Reading a minibinder interface, edit by edit

The target, a bacterial DUF6855 domain-containing protein or one domain of it: MIQKLYTPSKRKTFHFGFSLDDEFITITTEKGYEHQYLKRALEDLYLWLWEEKQGGWVFLGSTGEENTPQPETVEAWARAKENPIGGFYGITAGRKGRFSSYIPSILEFQGFAEIENKSQNIRMRALSA

The starting design, an 83-residue minibinder: MKKKKKKKKKKFEEYSSFEQLIEQIPMAIRILIRLLIKLLKPIKKAAKGKNSKKTKKKVIKYMKDFLDHAQFLIKFLKKLLKQ

In silico complex, binder last:
Amino acid sequence: MIQKLYTPSKRKTFHFGFSLDDEFITITTEKGYEHQYLKRALEDLYLWLWEEKQGGWVFLGSTGEENTPQPETVEAWARAKENPIGGFYGITAGRKGRFSSYIPSILEFQGFAEIENKSQNIRMRALSA
Amino acid sequence: MKKKKKKKKKKFEEYSSFEQLIEQIPMAIRILIRLLIKLLKPIKKAAKGKNSKKTKKKVIKYMKDFLDHAQFLIKFLKKLLKQ
């Protein structure tokens, strides 16, 4: 199945789907570029936001793999040595970054997170009952 | 009253409300299981009489987390039953 979503900024759209082996999230941008991320990122990110960030707001900090993300952002976590897989969730050569341009929108679509876009700095939090 | 059904014959289907909900249940369940596993160890310690302040704090924290996520899963199930 393929679903169309807006990026957290609402400036662009993308399509996402799950691979046949259920291991990856495939992102297709408006220009047709593909990104792949480990599907486990959805659960791992949720648990980090809920357990480590206590359900609090965390800035996204999206940037390409070649740039150093701002500390304490979702983007920084998504490639940190300390995350559950010890590195980048993005697996496409040359396109391992920009995790926080896509994955937060998917988690929000699933109902596990909320994205706030009130300024230049976009943030998210895990939702609970 | 006229009911309009959406047909998708030539492209990938978008998630429907039912398929969207059913797809999320496994993740919600896995999260719940993980929280139960985290709760198990401090409960075993407490049951053996090792009721340190740290152990009691962990039991309360993880039990609250479990209850919050159980309520979350119940919300998904209730939405599914309304389909």

The site on the target has a helical face bearing the hydrophobic Leu42, Tyr46, Leu47 and Trp50 among the charged Lys39, Arg40, Glu43, Asp44 and Glu51. It also takes in Phe109 through Phe112, Phe18, Asp22 and both ends of the chain. The binder meets it mainly with its second and third helices.

Every structure and outcome here comes from computation, not from laboratory measurement. Each design is compared with the reference, the best design so far, which at first is the starting design.

What happens with serine in place of Glu14, in a binder loop?

Prediction: Binding is expected to be unchanged, and the reference stays. Both side chains only graze target Gln3, which suggests that this charge contributes little. The binder shifts, its Arg34 pairing with target Asp44 and its Lys38 settling against target Glu51, to no net effect.

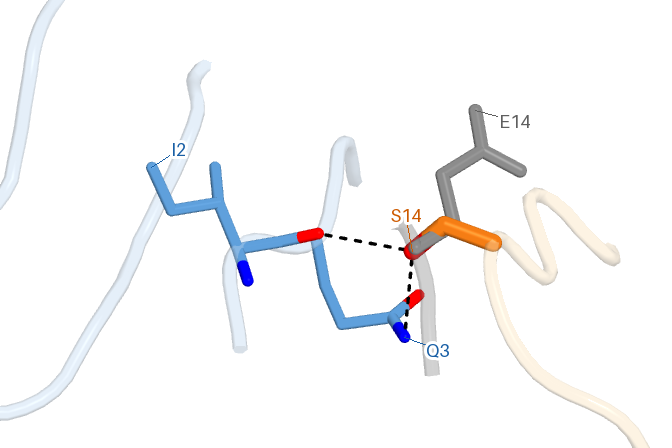
Serine in place of binder Glu14 near target Ile2 and Gln3, with the old side chain gray, the new one orange and target residues blue. Dashes in these pictures mark polar contacts in a single prediction; the discussion ignores those that don't recur across predictions.

How does the binder fare with phenylalanine in place of Ala28 in the second helix and methionine in place of Lys75 in the third?

Prediction: Predicted affinity is about the same, so neither edit is kept. In the reference, Ala28 rests against target Phe112 and Lys75 brushes target Ala129. The new design cannot be placed with confidence, so it is unclear whether the larger ring fits.

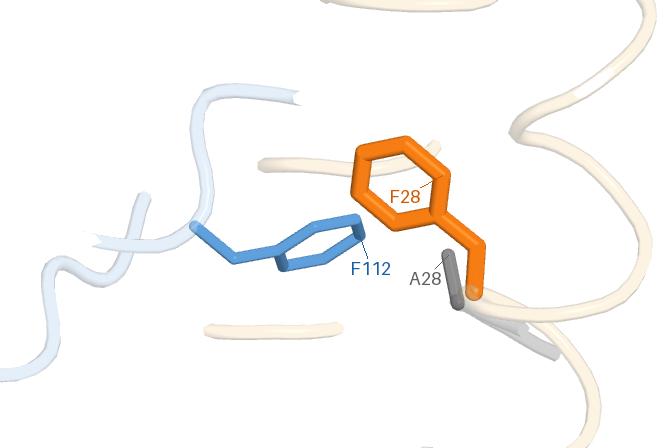
Phenylalanine in place of binder Ala28, beside target Phe112.

What comes of lysine in place of Arg34 in the second helix and asparagine in place of Asp68 in the third?

Prediction: This design is expected to be a stronger binder and becomes the reference. Lys34 keeps the arginine's contact with target Leu47 and adds a salt bridge to target Glu43. Asn68, like the aspartate, only skims the target, now at Ser128 and Ala129. Binder Lys38 also packs against target Glu51. The new bridge may help, as may shedding a negative charge near an acidic surface, but the edits cannot be separated.

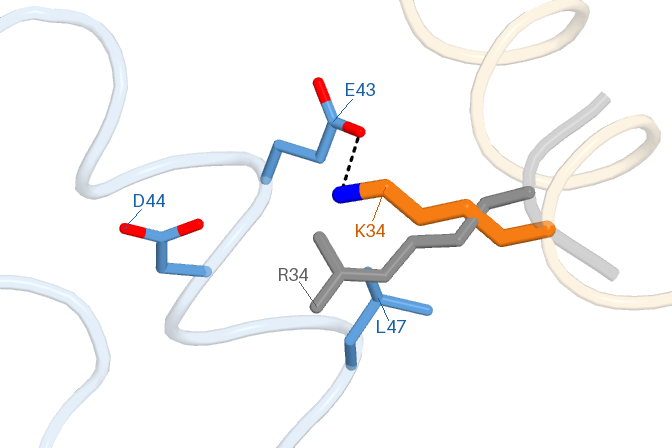
Lysine in place of binder Arg34, with target Glu43, Asp44 and Leu47.

What follows from leucine in place of Lys34 and isoleucine in place of Phe72, in the third helix?

Prediction: Predicted binding is greatly reduced, and the reference stands. Leucine cannot form the lysine's bridge to target Glu43. Isoleucine, branched close to the backbone, may not reach target Phe112, Ser128 and Ala129 as the ring does. With no reliable structure for this design, either edit could be responsible.

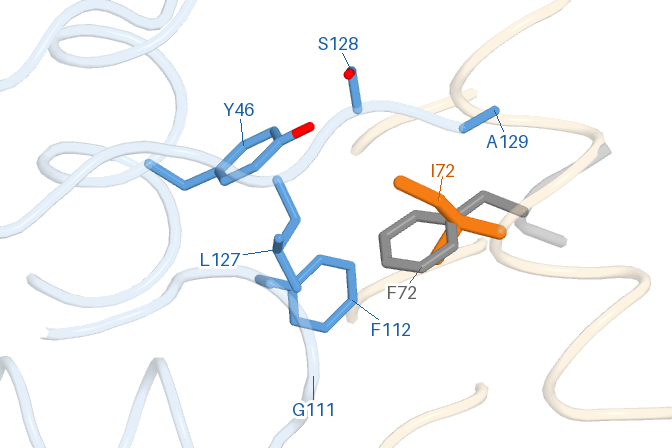
Isoleucine in place of binder Phe72, near target Phe112, Ser128 and Ala129.

What about lysine in place of Arg30, in the second helix, with glutamine in place of Phe72?

Prediction: The pair is predicted to impair binding and is dropped. Arg30 lies against target Glu43 and forms a salt bridge with it; lysine keeps the charge but is shorter and offers fewer hydrogen bonds. Glutamine brings a polar amide to where Phe72 meets target Phe112. Both are plausible costs, though the new arrangement is uncertain.

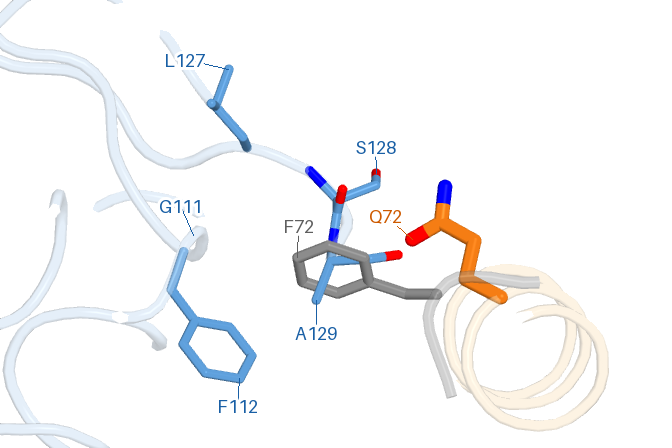
Glutamine in place of binder Phe72, near target Gly111, Phe112 and Ala129.

How do tyrosine in place of Lys61 and phenylalanine in place of Asn68, both in the third helix, affect the design?

Prediction: Predicted affinity is much lower, so both are discarded. Lys61 only grazes target Gln54, and Asn68 target Ser128 and Ala129. Losing such faint contacts hardly explains the result. One of the bulky rings may be hard to accommodate, but there is no dependable structure to show it.

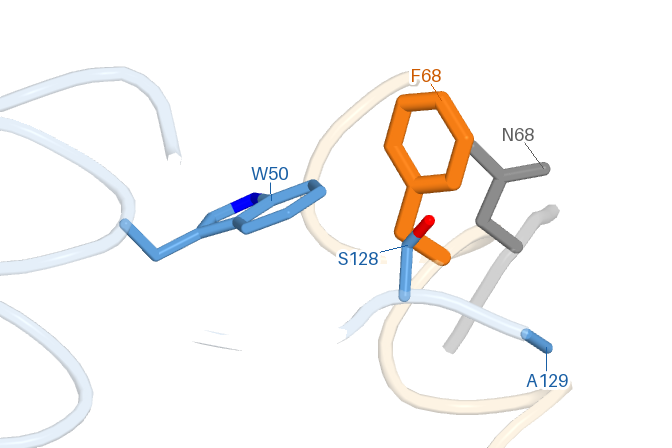
Phenylalanine in place of binder Asn68, with target Trp50, Ser128 and Ala129.

What is the effect of aspartate in place of both Glu13 and Glu14, where the first helix runs into a loop?

Prediction: A weaker binder is expected, and the reference is retained. Both glutamates merely brush target Ile2, and the edited binder has no settled position, so contacts do not explain the loss. Aspartate keeps the charge but suits helices less well, which could disturb the local backbone.

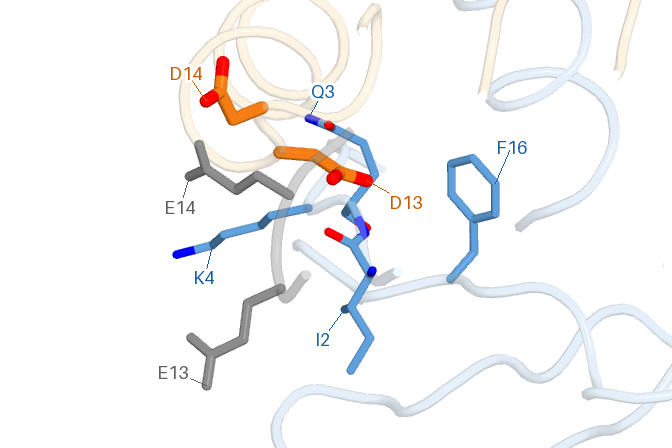
Aspartates in place of binder Glu13 and Glu14, laid onto the earlier design's pose, near target Ile2, Gln3 and Lys4.

What happens with leucine in place of Met27, in the second helix, and methionine in place of Phe72?

Prediction: Predicted binding is improved, and this is the new reference. Leu27 keeps the methionine's contacts with target Leu42, Glu43 and Phe112 and adds Gln110. Met72 stays against target Phe112 and Ala129 but leaves Ser128. The binder shifts: its Phe12 reaches target Gly111, its Ile31 meets target Glu43, its Arg30 nears the like-charged target Lys39, and its Lys34 loses the bridge to Glu43. The two nonpolar side chains may together fit better around Phe112.

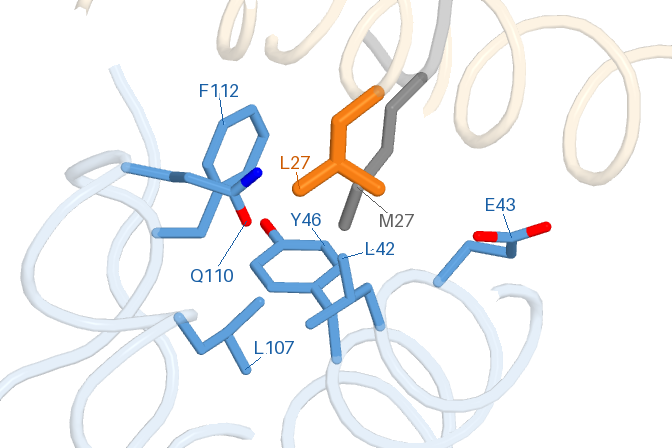
Leucine in place of binder Met27, among target Leu42, Glu43, Gln110 and Phe112.

What does glutamine in place of Lys34 do on its own?

Prediction: Predicted affinity holds level, and lysine stays. In this reference Lys34 bridges to target Asp44 and lies against Glu43 and Leu47, but it is also near the positive Arg40. Glutamine keeps only the Leu47 contact, so lost attraction and relieved repulsion may cancel. As the binder shifts, its Lys61 also replaces its Lys38 as the partner of target Glu51.

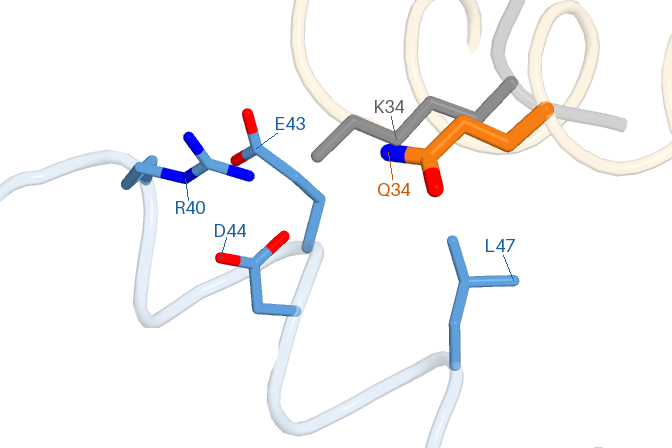
Glutamine in place of binder Lys34, with target Arg40, Glu43, Asp44 and Leu47.

How does the design respond to leucine in place of Lys8, in a loop, and asparagine in place of Arg30?

Prediction: It is expected to be a far weaker binder and is set aside. In the reference, Lys8 forms a salt bridge with target Glu114, near Arg125, and Arg30 forms one with target Glu43. Neither neutral replacement can do that. The lost bridges are a likely cause, though no trustworthy structure confirms it or divides the cost.

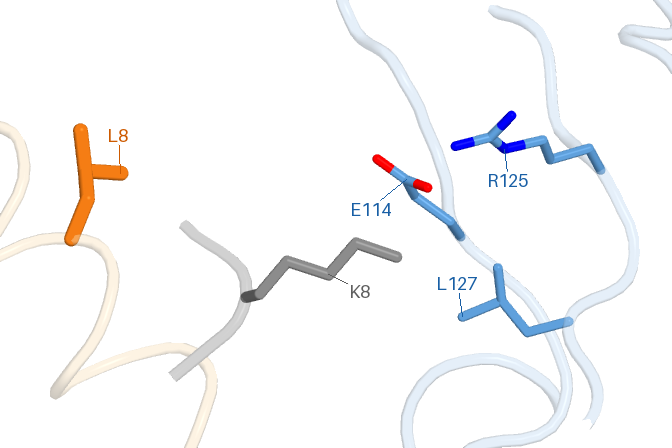
Leucine in place of binder Lys8, laid onto the earlier design's pose, near target Glu114, Arg125 and Leu127.

What results from valine in place of Leu27 and arginine in place of Asp65, in the third helix?

Prediction: These edits are predicted to impair binding severely, and neither is carried forward. Valine is shorter than leucine and may leave a gap against target Leu42 and Phe112. Asp65 hydrogen-bonds to target Trp50, and arginine cannot accept that bond, although its charge might suit the nearby target Glu51. How the edited binder sits is unresolved.

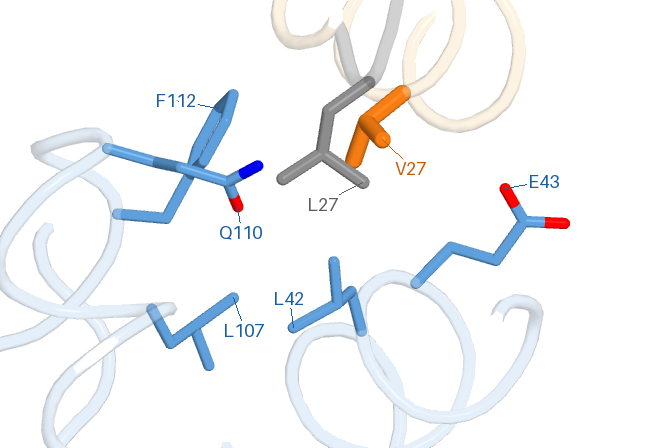
Valine in place of binder Leu27, among target Leu42, Glu43, Gln110 and Phe112.

And what of asparagine in place of Leu27, alone?

Prediction: Predicted affinity is far lower, so leucine remains. No convincing complex emerges, but the loss belongs to this one edit. Asparagine is roughly leucine's size, yet polar. Burying its amide against target Leu42 and Phe112 probably costs hydrogen bonds to water without replacing them.

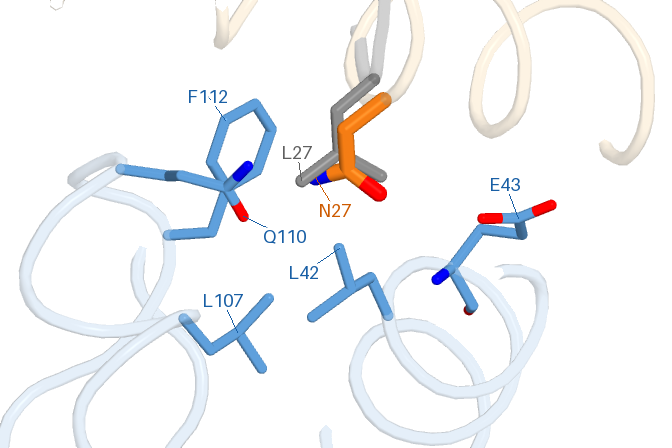
Asparagine in place of binder Leu27, laid onto the earlier design's pose, among target Leu42, Glu43 and Phe112.

What changes with glutamine in place of Glu23 in the second helix and leucine in place of Phe76 in the third?

Prediction: Predicted binding is essentially unchanged, as is the reference. Gln23 keeps the glutamate's contact with target Met1 but loses Phe18. Leu76 no longer reaches target Phe112, and binder Glu19 leaves target Met1. These contacts seem dispensable, unless one edit offsets the other.

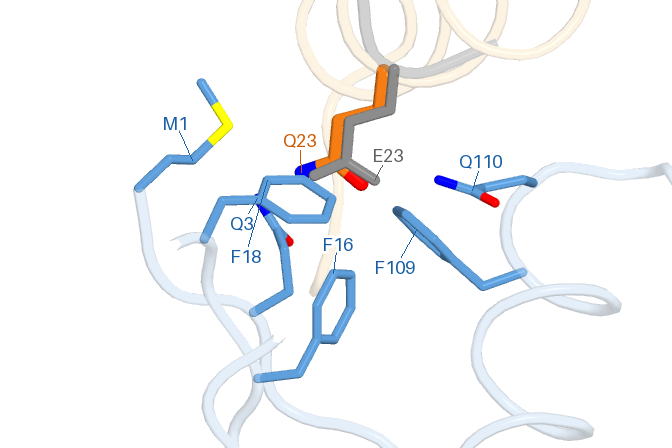
Glutamine in place of binder Glu23, near target Met1, Phe18 and Phe109.

What do leucine in place of Phe12, in the first helix, and tyrosine in place of Met72 bring?

Prediction: A much weaker binder is expected, and both edits are left behind. Phe12 lies on target Gly111, which a smaller leucine may not reach. Met72 packs against target Phe112 and Ala129. Phenylalanine sits there in earlier references, so a ring as such is an unlikely obstacle, but tyrosine's hydroxyl may fit poorly. The structure is too uncertain to decide.

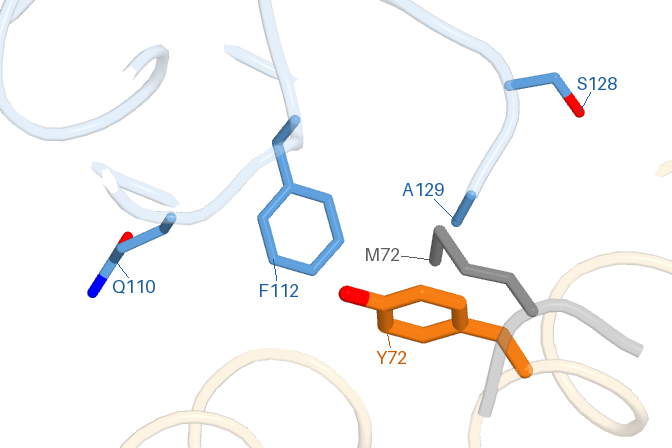
Tyrosine in place of binder Met72, near target Gln110, Phe112 and Ala129.

How does valine in place of Ile31, in the second helix, turn out?

Prediction: Predicted binding is sharply reduced, and isoleucine is kept. Ile31 nestles against target Glu43, Tyr46 and Phe112. Valine is just one carbon smaller, yet the binder no longer takes a clear position. This suggests a close fit that needs the full length of isoleucine.

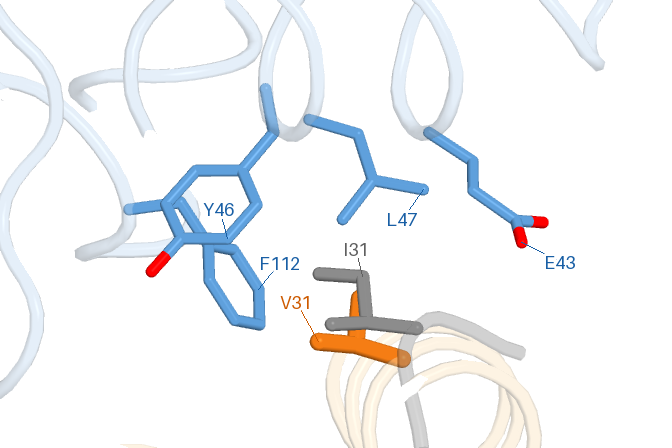
Valine in place of binder Ile31, with target Glu43, Tyr46, Leu47 and Phe112.

What happens with lysine in place of Pro26, in the second helix?

Prediction: The edit is predicted to improve binding, and the design becomes the reference. Proline makes no lasting contact, whereas lysine forms a salt bridge with target Asp22, despite the nearby target Lys39. Removing proline may also steady the helix by restoring a backbone hydrogen bond. Elsewhere, binder Phe12, Glu13 and Tyr15 gain contacts with target Met1 and Ile2, while Phe12 leaves target Gly111 and binder Gln20 loses its hydrogen bond to target Phe109.

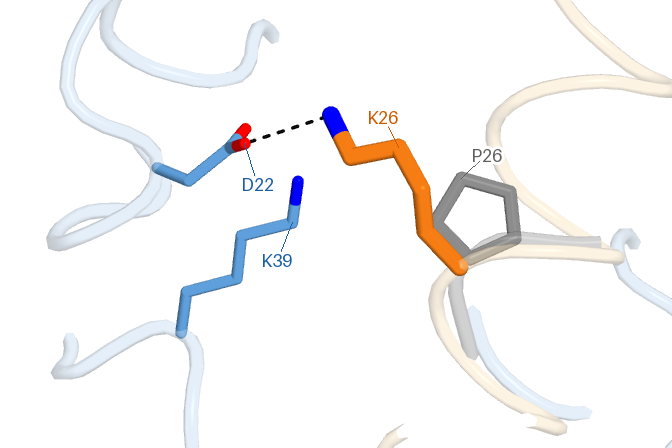
Lysine in place of binder Pro26, with target Asp22 and Lys39.

What comes of serine in place of Tyr15, in a loop, and isoleucine in place of Asn68?

Prediction: Predicted affinity is higher, and both edits enter the reference. Ser15 gives up the tyrosine's contacts with target Gln3 and Phe18, but stays against Met1, keeps the backbone pairing with Ile2 and adds a hydrogen bond to that residue's backbone. Binder Glu13 loses its own bond to Ile2. Ile68 packs against target Trp50, which asparagine only brushes. Either the serine's new bond or the nonpolar cover for Trp50 could account for the gain.

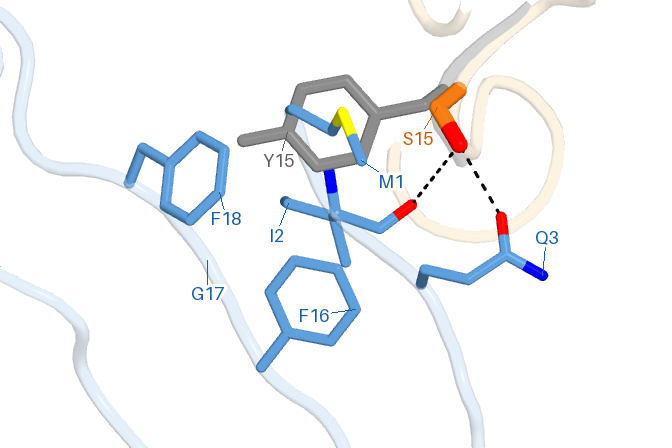
Serine in place of binder Tyr15, near target Met1, Ile2, Gln3 and Phe18.

What is the effect of leucine in place of the binder's own Met1 and alanine in place of Leu81, in the third helix?

Prediction: No real change in binding is expected, and the reference stays. Neither position keeps contact with the target before or after, which probably explains the indifference.

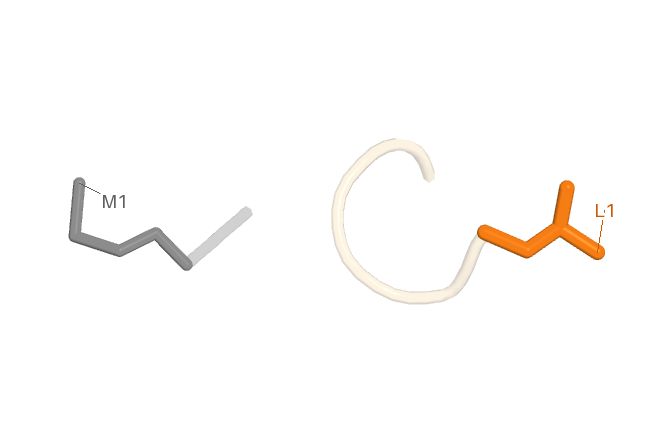
Leucine in place of binder Met1, with the old binder laid onto the new pose and no target residue close enough to draw.

The best design overall carries Ser15, Lys26, Leu27, Lys34, Ile68 and Met72. Its interface is modelled with confidence, and its predicted affinity is far higher than that of the starting design.

Its sequence: MKKKKKKKKKKFEESSSFEQLIEQIKLAIRILIKLLIKLLKPIKKAAKGKNSKKTKKKVIKYMKDFLIHAQMLIKFLKKLLKQ

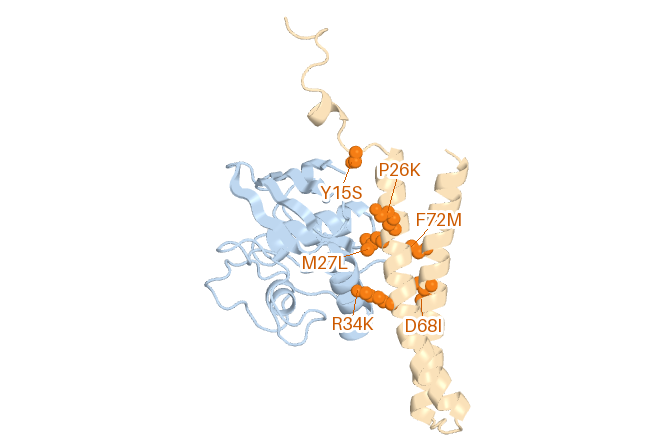
The whole final complex, with the target pale blue, the binder pale orange and the side chains that differ from the start as orange spheres.

For this target, the predictions favor a closely fitted nonpolar core against target Leu42, Tyr46 and Phe112, built on binder Leu27 and Ile31. Single edits argue most clearly against a polar side chain at 27 and a smaller one at 31. Binder Met72 and Ile68 extend the packing to target Phe112 and Trp50, though each is tested only alongside another edit. Binder His69 and Asp65 hydrogen-bond to target Tyr46 and Trp50, respectively.

Around that core, the predictions favor positive binder side chains facing the target's acids: Lys26 at Asp22, Arg30 at Glu43 and Lys38 at Glu51. Lys26 has the most direct support, while position 34 takes glutamine about as well as lysine. At the edge, binder Ser15 and Gln24 hydrogen-bond to the target backbone at Ile2 and Gln110.

Paired edits give less certain warnings. Predicted binding falls in designs that shorten Leu27, replace Arg30 or Asp65, put aromatic rings at 61 and 68, place aspartates at 13 and 14, or put isoleucine, glutamine or tyrosine at 72, so the predictions favor avoiding those choices.